Designing a small protein against shikimate kinase

This site poses a problem of mixed chemistry: greasy side chains lie among glutamates and arginines, so a binder has to cover the former without stranding the latter away from water. The target is shikimate kinase from Phycisphaerales, and the binder is a 68-residue minibinder. All structures and outcomes here are computed, with no measured affinity behind them.

Target sequence: MTARRPHLLLIGLRGSGKSTAGRRLAERAREAFTDLDREVLSHLRCTTVAEVWETLGEPAFRRAETEVLGTLLAGHPGIIALGGGTPTAPGAADLISEARASGRVRVVYLRCQPNELAARLRGAVGPDRPPLLGTDALTEMEEVFNRRDGLYQRLADVVIEGMASIEETVDGVERAWSGGQ

Starting binder: MDSDSEFNTPDSRRARFYFRTYIKLKRAFKKYGGIVRVRVELTPDVSADKDFTAADVEQLDLLFLILV

Predicted structure:
């Protein structure tokens, strides 16, 4: 009888905080949290994305992203964090757009500038490493941001920028999930 | 759009480049350990020998995942 709350779909580049914010909000809201990459790996019976690419290939990985997303969106509403490239997988953008138009999902883009994302990643691998193979994480992040930012903005109901803290991010995502008239 | 164009994007090409290098390194480190010299295809017509450490494997994985 009562209308179901839509799925909450978090999109954005690696390092944007999708999984952290999504998991914390799910705990607060007592809803399921799904990391799509982990579900894809489970579906393919692999442990890493590199293993999928090595044994099954990139096309199998991308097709599995769209298939698994479709299965999740047909199920019980929850909070789903997508991999950075998932919206670029064949059919994925159309799937998201259709679900959004039908009110089955609410899409939130966690938009971070490339220098902030790269700084988080440099901390993980150490700042004294020279550029590998003529490039580094900042350069790759700038280029992938330029290629994907437009798509993410087109898919999103709400864009959240300038994440000062995880708690502020979670509050903003919660408002976007609940309030989008 | 056709399926070939969806897997021949700049993101896919760069991800495949980092992936191929990553796999070569993992195999080399499993066999030899330490610092390894691996031939890397920089362009279809140009390859170069590069020296790598175990820490470089982690950086390649990161670059791959940024693009995936």
């Amino acid at each position: 009888m009562t209308a179901r709350r839509p799925h909450l779909l978090l999109i954005g580049l690696r390092g944007s905080g999708k999984s952290t914010a999504g998991r914390r909000l799910a705990e607060r809201a007592r809803e399921a949290f799904t990391d799509l990459d982990r579900e894809v790996l489970s579906h393919l019976r692999c442990t890493t994305v590199a293993e999928v690419w090595e044994t099954l290939g990139e096309p199998a990985f991308r097709r599995a992203e769209t298939e698994v997303l479709g299965t999740l969106l047909a199920g019980h509403p929850g909070i789903i964090a997508l991999g950075g490239g998932t919206p670029t997988a064949p059919g994925a953008a159309d799937l998201i757009s259709e679900a959004r138009a039908s009110g089955r999902v609410r899409v939130v883009y966690l938009r971070c500038q490339p220098n902030e994302l790269a700084a988080r990643l440099r901390g993980a691998v150490g700042p004294d490493r020279p550029p590998l193979l003529g490039t580094d994480a900042l350069t790759e992040m700038e280029e992938v941001f330029n290629r994907r930012d437009g798509l993410y903005q087109r898919l999103a109901d709400v864009v959240i920028e300038g994440m000062a803290s995880i708690e502020e991010t979670v509050d903003g995502v919660e408002r976007a999930w609940s309030g989008g008239q | 759009m056709d399926s070939d164009s969806e897997f021949n994007t700049p993101d896919s090409r760069r991800a495949r480049f980092y992936f191929r290098t990553y796999i070569k390194l993992k195999r080399a480190f499993k066999k030899y350990g330490g610092i390894v010299r691996v031939r890397v295809e920089l362009t279809p017509d140009v390859s170069a020998d590069k020296d790598f450490t175990a820490a470089d494997v982690e950086q390649l994985d990161l670059l791959f995942l940024i693009l995936v």

The binder presents two helices and some strand and loop residues. Each design alters the running best, initially the starting binder. Substituted positions always belong to the binder, and their partners to the target.

The first design combines F7->E, R14->K, L62->W and F64->M. F7 rests on target E58, P59, R62 and P90, R14 pairs with E140 and E143, L62 meets L121, and F64 covers V49, A50 and W53. The variant is predicted to bind far less strongly than the running best. It has no reliable placement, so the loss of two aromatic rings is only a possible cause.

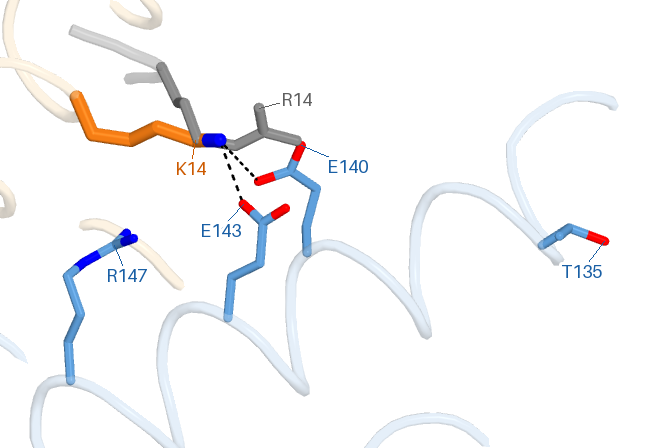
R14->K near target T135, E140, E143 and R147, with the old side chain gray, the new one orange and target residues blue. The close-ups each come from a single predicted structure, whose polar contacts are dashed; some don't hold up in repeat predictions, and the text doesn't count them.

Next come S3->D in a loop and L25->V and F29->L in the first helix, none at a position in steady contact with the target. Predicted affinity rises, and this becomes the running best. The new residues make no steady contact either, but binder L60, L62 and L63 gain target L133, V125 and A137, respectively. The effect is presumably indirect.

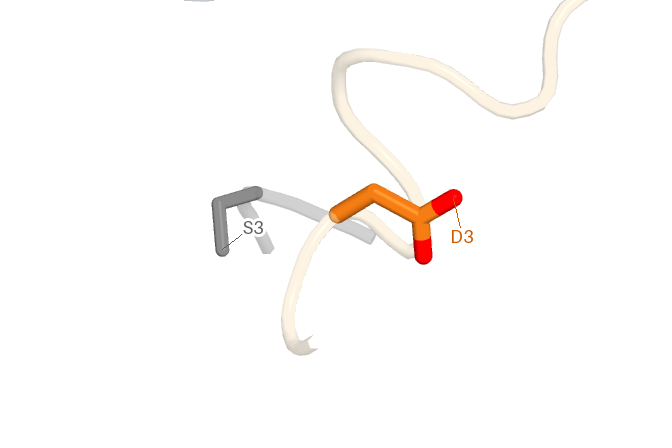
S3->D, with the old binder laid onto the new pose and no target residue close enough to draw.

In the design with F17->V, Y18->N, K50->T and L60->I, all the original residues reach target L133, K50 only marginally. Y18 also hydrogen-bonds to E140, and L60 touches L132. The model makes this binder much looser than the running best and cannot place it dependably. Shrinking both aromatics may leave L133 poorly covered.

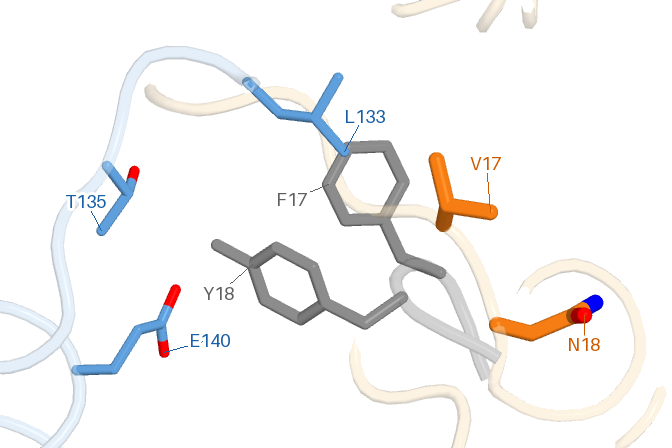
Y18->N and F17->V laid onto the earlier pose, beside target L133, T135 and E140.

A54->R, L62->A and L67->Y alter the second helix. A54 has no steady partner, L62 touches target L121 and V125, and the L67 backbone hydrogen-bonds to R148. For predicted binding, the set is neutral and is not kept. A62 merely grazes target A124, while Y67 keeps the backbone bond and adds R62, E140 and V144 as partners. Gains and losses may cancel.

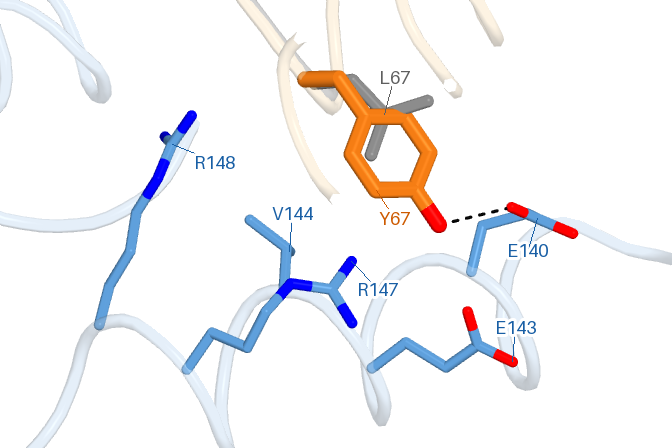
L67->Y among target E140, E143, V144, R147 and R148.

Now consider P10->Q, D11->H and A55->G. P10 leans on target R147, D11 forms salt bridges with R147 and R148, and A55 skims R129. Computed binding is far weaker than for the running best. Q10 loses contact and H11 loses the salt bridges, although the G55 backbone bonds to R129. Binder E6 and F7 also lose contacts, so the whole amino-terminal region may be displaced.

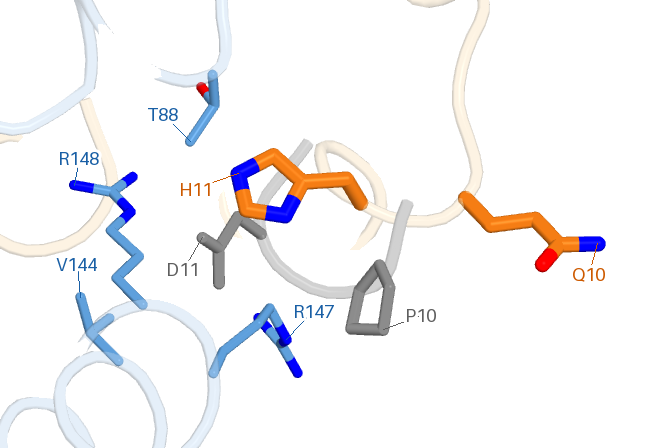
D11->H and P10->Q near target T88, V144, R147 and R148.

F19->Y, Y22->F and I23->V alter residues facing target A50, W53 and E54, while L62->F replaces the partner of L121 and V125. Modelled affinity falls. Y19 adds a hydrogen bond to the E54 backbone and F62 extends to A137 and M141, but F22 and V23 disengage and target L133 loses cover. The added contacts apparently do not repay those losses.

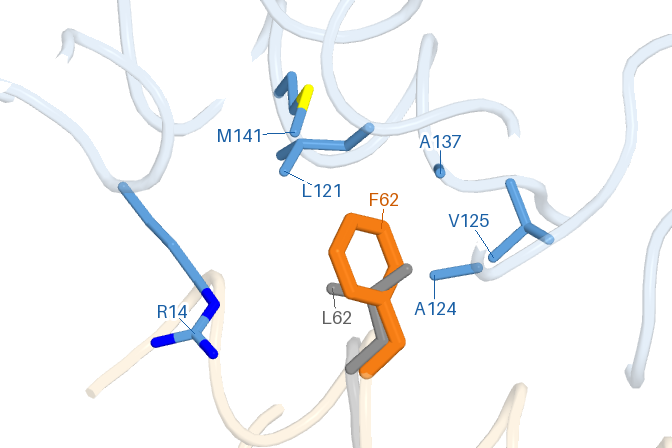
L62->F among target R14, L121, A124, V125, A137 and M141.

The following design carries F7->L, P10->T, Q59->R and I66->V. F7 lies on the target patch around P59, P10 on R147, Q59 on L132, and I66 against L121, A137, E140 and M141. It is predicted to be on par with the running best, which stays. L7 retains only a glancing contact with E58, T10 keeps R147, V66 shifts to target R14, and R59 bonds to the P130 backbone. Neither F7 nor I66 seems indispensable in this combination.

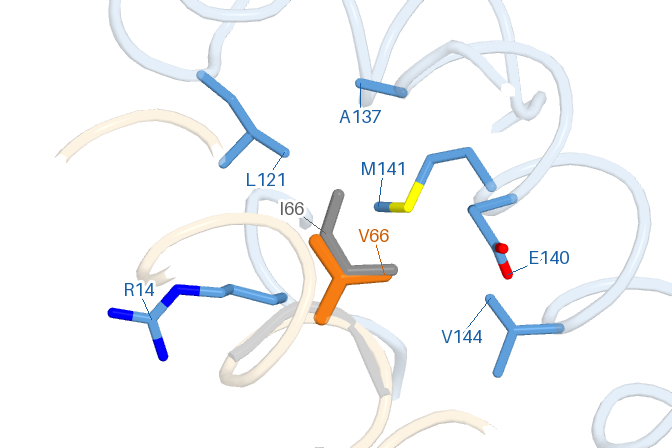
I66->V near target R14, L121, A137, E140, M141 and V144.

Y18->N, T21->I and K50->L all replace neighbors of target L133, with Y18 also bonding to E140. As far as predicted binding goes, they are detrimental. I21 and L50 behave like their predecessors, but N18 has no steady contact. Asparagine is probably too short to do the tyrosine's work, which fits its earlier appearance too.

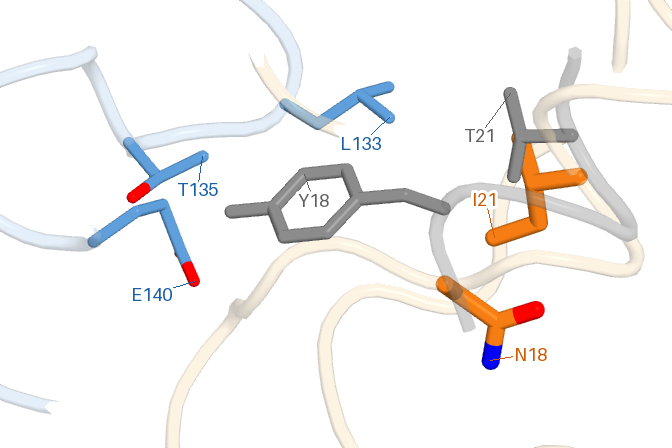
Y18->N and T21->I beside target L133, T135 and E140.

With D56->Y, L60->I and L62->A, the residues replaced touch target L132, L132 and L133, and L121 and V125, respectively. The variant is expected to bind far less strongly. Y56 keeps L132 and A62 keeps L121, but I60 hardly reaches L133, which also loses binder F17, Y18 and T21. Since A62 appears in a neutral design, suspicion falls on the other two substitutions.

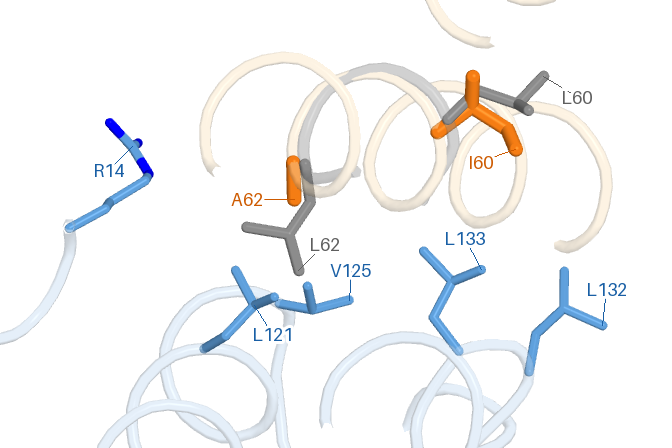
L62->A and L60->I near target R14, L121, V125, L132 and L133.

A15->G, R27->F and L63->V come next. A15 sits against target W53, R27 pairs with E54, and L63 meets A137 and E140. Predicted affinity drops steeply. G15 and F27 only brush their partners, whereas V63 keeps both of its own. Glycine removes the methyl group from the tryptophan face, and both glycine and valine may destabilize their helices.

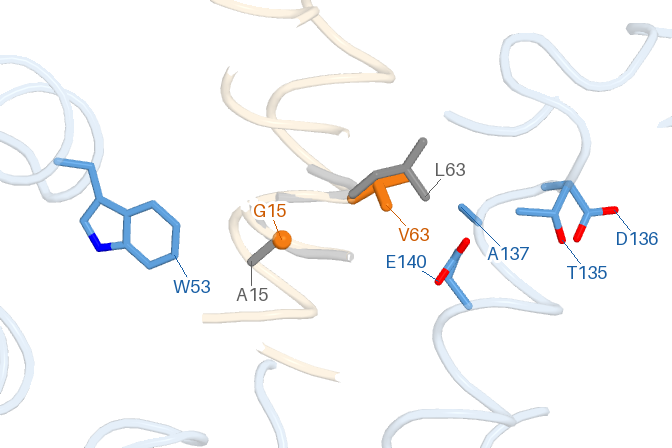
L63->V and A15->G with target W53, T135, D136, A137 and E140.

Another design joins D11->H to F64->M, L65->Q and V68->P. D11 pairs with target R147 and R148, while the others cover V49 and nearby side chains. The V68 backbone also hydrogen-bonds to target R62 and G85. This binder is modelled as much looser, with no trustworthy pose. Proline lacks a backbone NH and glutamine is polar, so either could disturb the tail, though neither is tested alone.

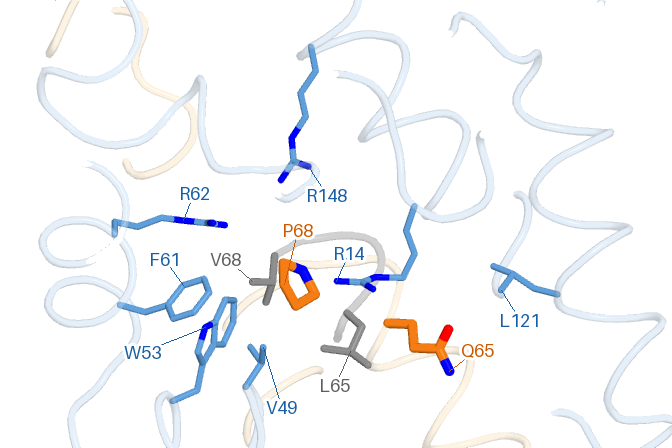
V68->P and L65->Q near target R14, V49, W53, F61, R62, L121 and R148.

R14->Q, I66->K and V68->I replace the salt bridge partner of target E140, the residue against L121 and M141, and the terminal valine against V49, W53 and F61. The set is strongly detrimental to predicted binding, and the placement is uncertain. A lysine charge among nonpolar target side chains is a plausible cause.

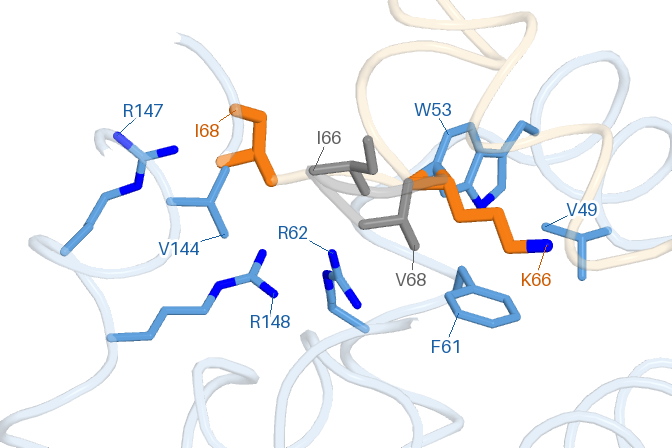
V68->I and I66->K near target V49, W53, F61, R62, V144, R147 and R148.

F7->M, I23->V, L67->M and V68->I are all nonpolar exchanges. F7 covers the target P59 patch, I23 touches E54, L67 bonds to R148, and V68 lies against V49, W53 and F61. The variant is computed to bind less strongly. M67 gains E140 and V144, but M7 loses R62, V23 nearly leaves E54, and I68 loses F61 while keeping its backbone bonds. Shape may matter here as much as hydrophobicity.

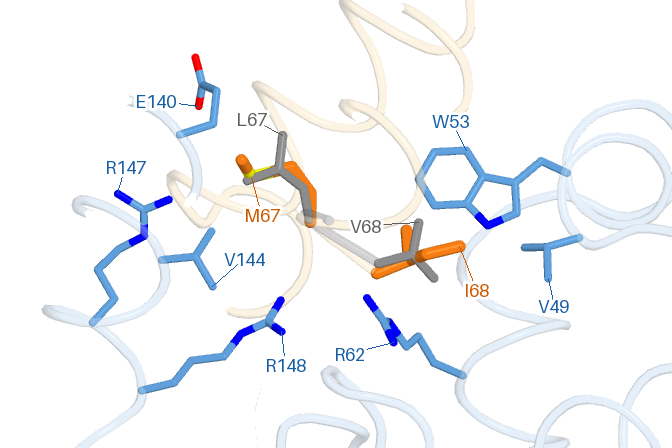
V68->I and L67->M with target V49, W53, R62, E140, V144, R147 and R148.

In the first helix, R16->K, Y22->Q and I23->F change the partners of target W53 and E58, of A50, and of E54, respectively. Predicted affinity holds steady, and the running best stays. K16 preserves both the W53 contact and the E58 salt bridge, F23 keeps E54, and Q22 only skims A50. A long cationic side chain seems sufficient at position 16.

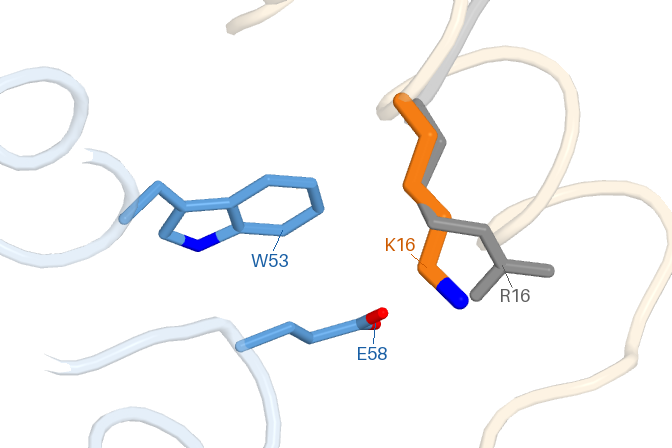
R16->K beside target W53 and E58.

Take next P10->F, D11->N, F19->L and R27->E. P10 and D11 face target R147, with D11 also pairing with R148; F19 covers A50, W53 and E54, and R27 pairs with E54. The prediction is level with the running best, which is retained. The salt bridges at 11 and 27 vanish, F10 spans E143 and R147, and L19 keeps A50 and W53. Those charge pairs appear dispensable here, so their loss alone may not explain the earlier declines.

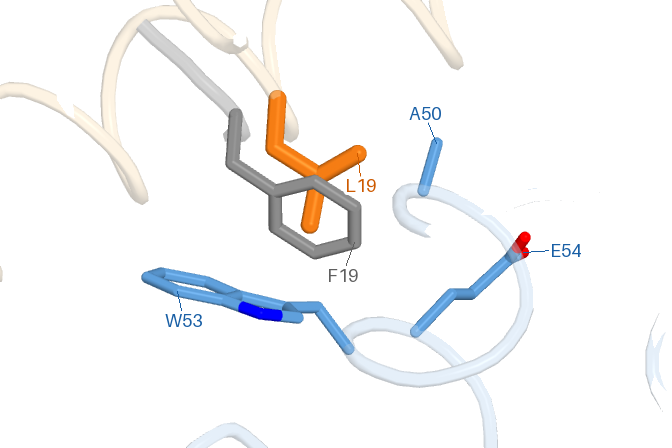
F19->L against target A50, W53 and E54.

A15->L, I23->R, F52->Q and L63->V replace residues touching target W53, E54, L132, and A137 and E140, respectively. For predicted binding they are highly detrimental, and no convincing pose emerges. Leucine may crowd W53, but V63 also recurs from a much weaker design, so the cause is unresolved.

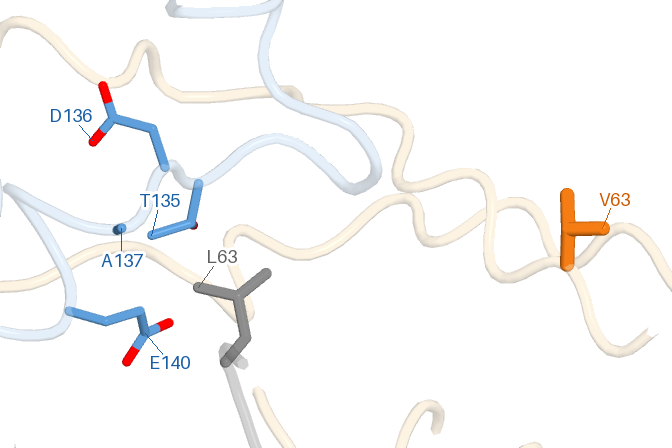
L63->V laid onto the earlier pose, near target T135, D136, A137 and E140.

T9->D, L42->F, L62->A and L63->Y span the binder. T9 has no steady partner, strand residue L42 grazes target L133, L62 touches L121 and V125, and L63 meets A137 and E140. The variant is predicted to bind more strongly and becomes the running best. D9 stays free, F42 settles against L133, and A62 keeps V125. Y63 adds L121, T135 and D136 and hydrogen-bonds to D128 and the A137 backbone. A ring with a hydroxyl plausibly suits this mixed surface, though the credit belongs to the whole set.

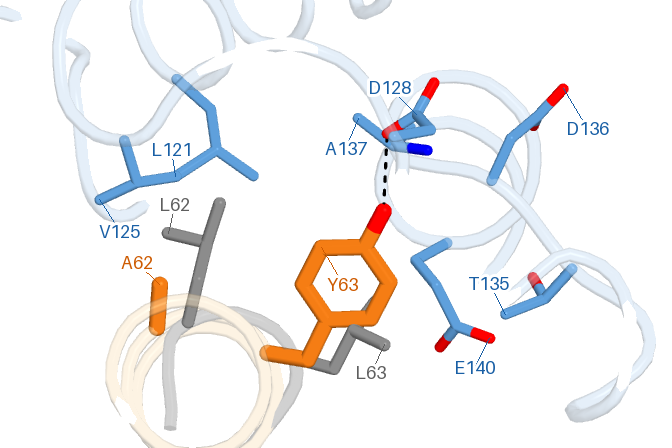
L63->Y and L62->A among target L121, V125, D128, T135, D136, A137 and E140.

On that background come F7->L, I66->E and L67->D. F7 covers the target P59 patch, I66 now touches M141 and V144, and the L67 backbone bonds to R148. Computed affinity falls sharply, and the binder has no dependable position. Since L7 is tolerated in an earlier combination, carboxylates beside nonpolar target residues are the likelier cause.

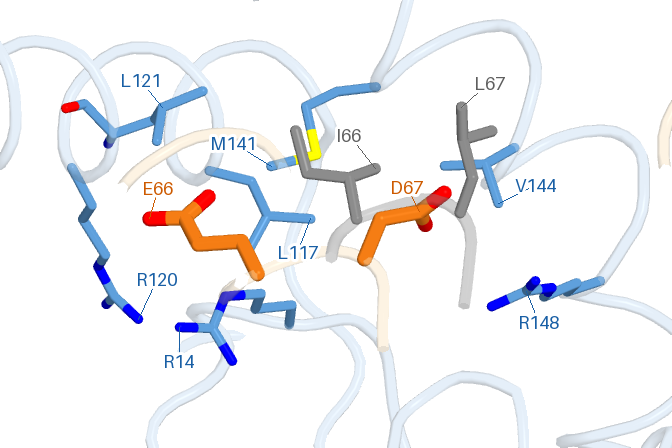
I66->E and L67->D laid onto the earlier pose, near target R14, L117, R120, L121, M141, V144 and R148.

The best design overall carries S3->D, T9->D, L25->V, F29->L, L42->F, L62->A and L63->Y. It has a confidently modelled interface and is predicted to bind far better than the start.

Final binder: MDDDSEFNDPDSRRARFYFRTYIKVKRALKKYGGIVRVRVEFTPDVSADKDFTAADVEQLDAYFLILV

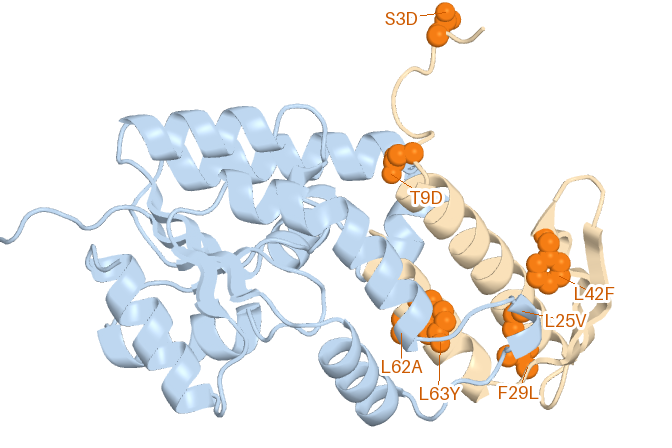
The final complex, with the target pale blue, the binder pale orange and side chains that differ from the start as orange spheres.

The predictions favor a nonpolar binder tail: F64, L65 and V68 over target V49, W53 and F61, I66 against M141 and V144, and backbone hydrogen bonds to R62, G85 and R148. They favor aromatic binder residues at 17, 18 and 42 around target L133, and tyrosines at 18 and 63 that combine packing with hydrogen bonds to E140 and D128. Against target W53, they support alanine at 15, a long cation at 16 that also reaches E58, and a hydrophobe at 19. Position 62 can be small, and the salt bridges at 11 and 27 appear negotiable.

Because substitutions always come in groups, the warnings are inferences. The predictions disfavor designs with charge at binder position 66, proline or isoleucine at 68, methionine at 64, valine at 63 or 23, isoleucine at 60, asparagine at 18 or histidine at 11.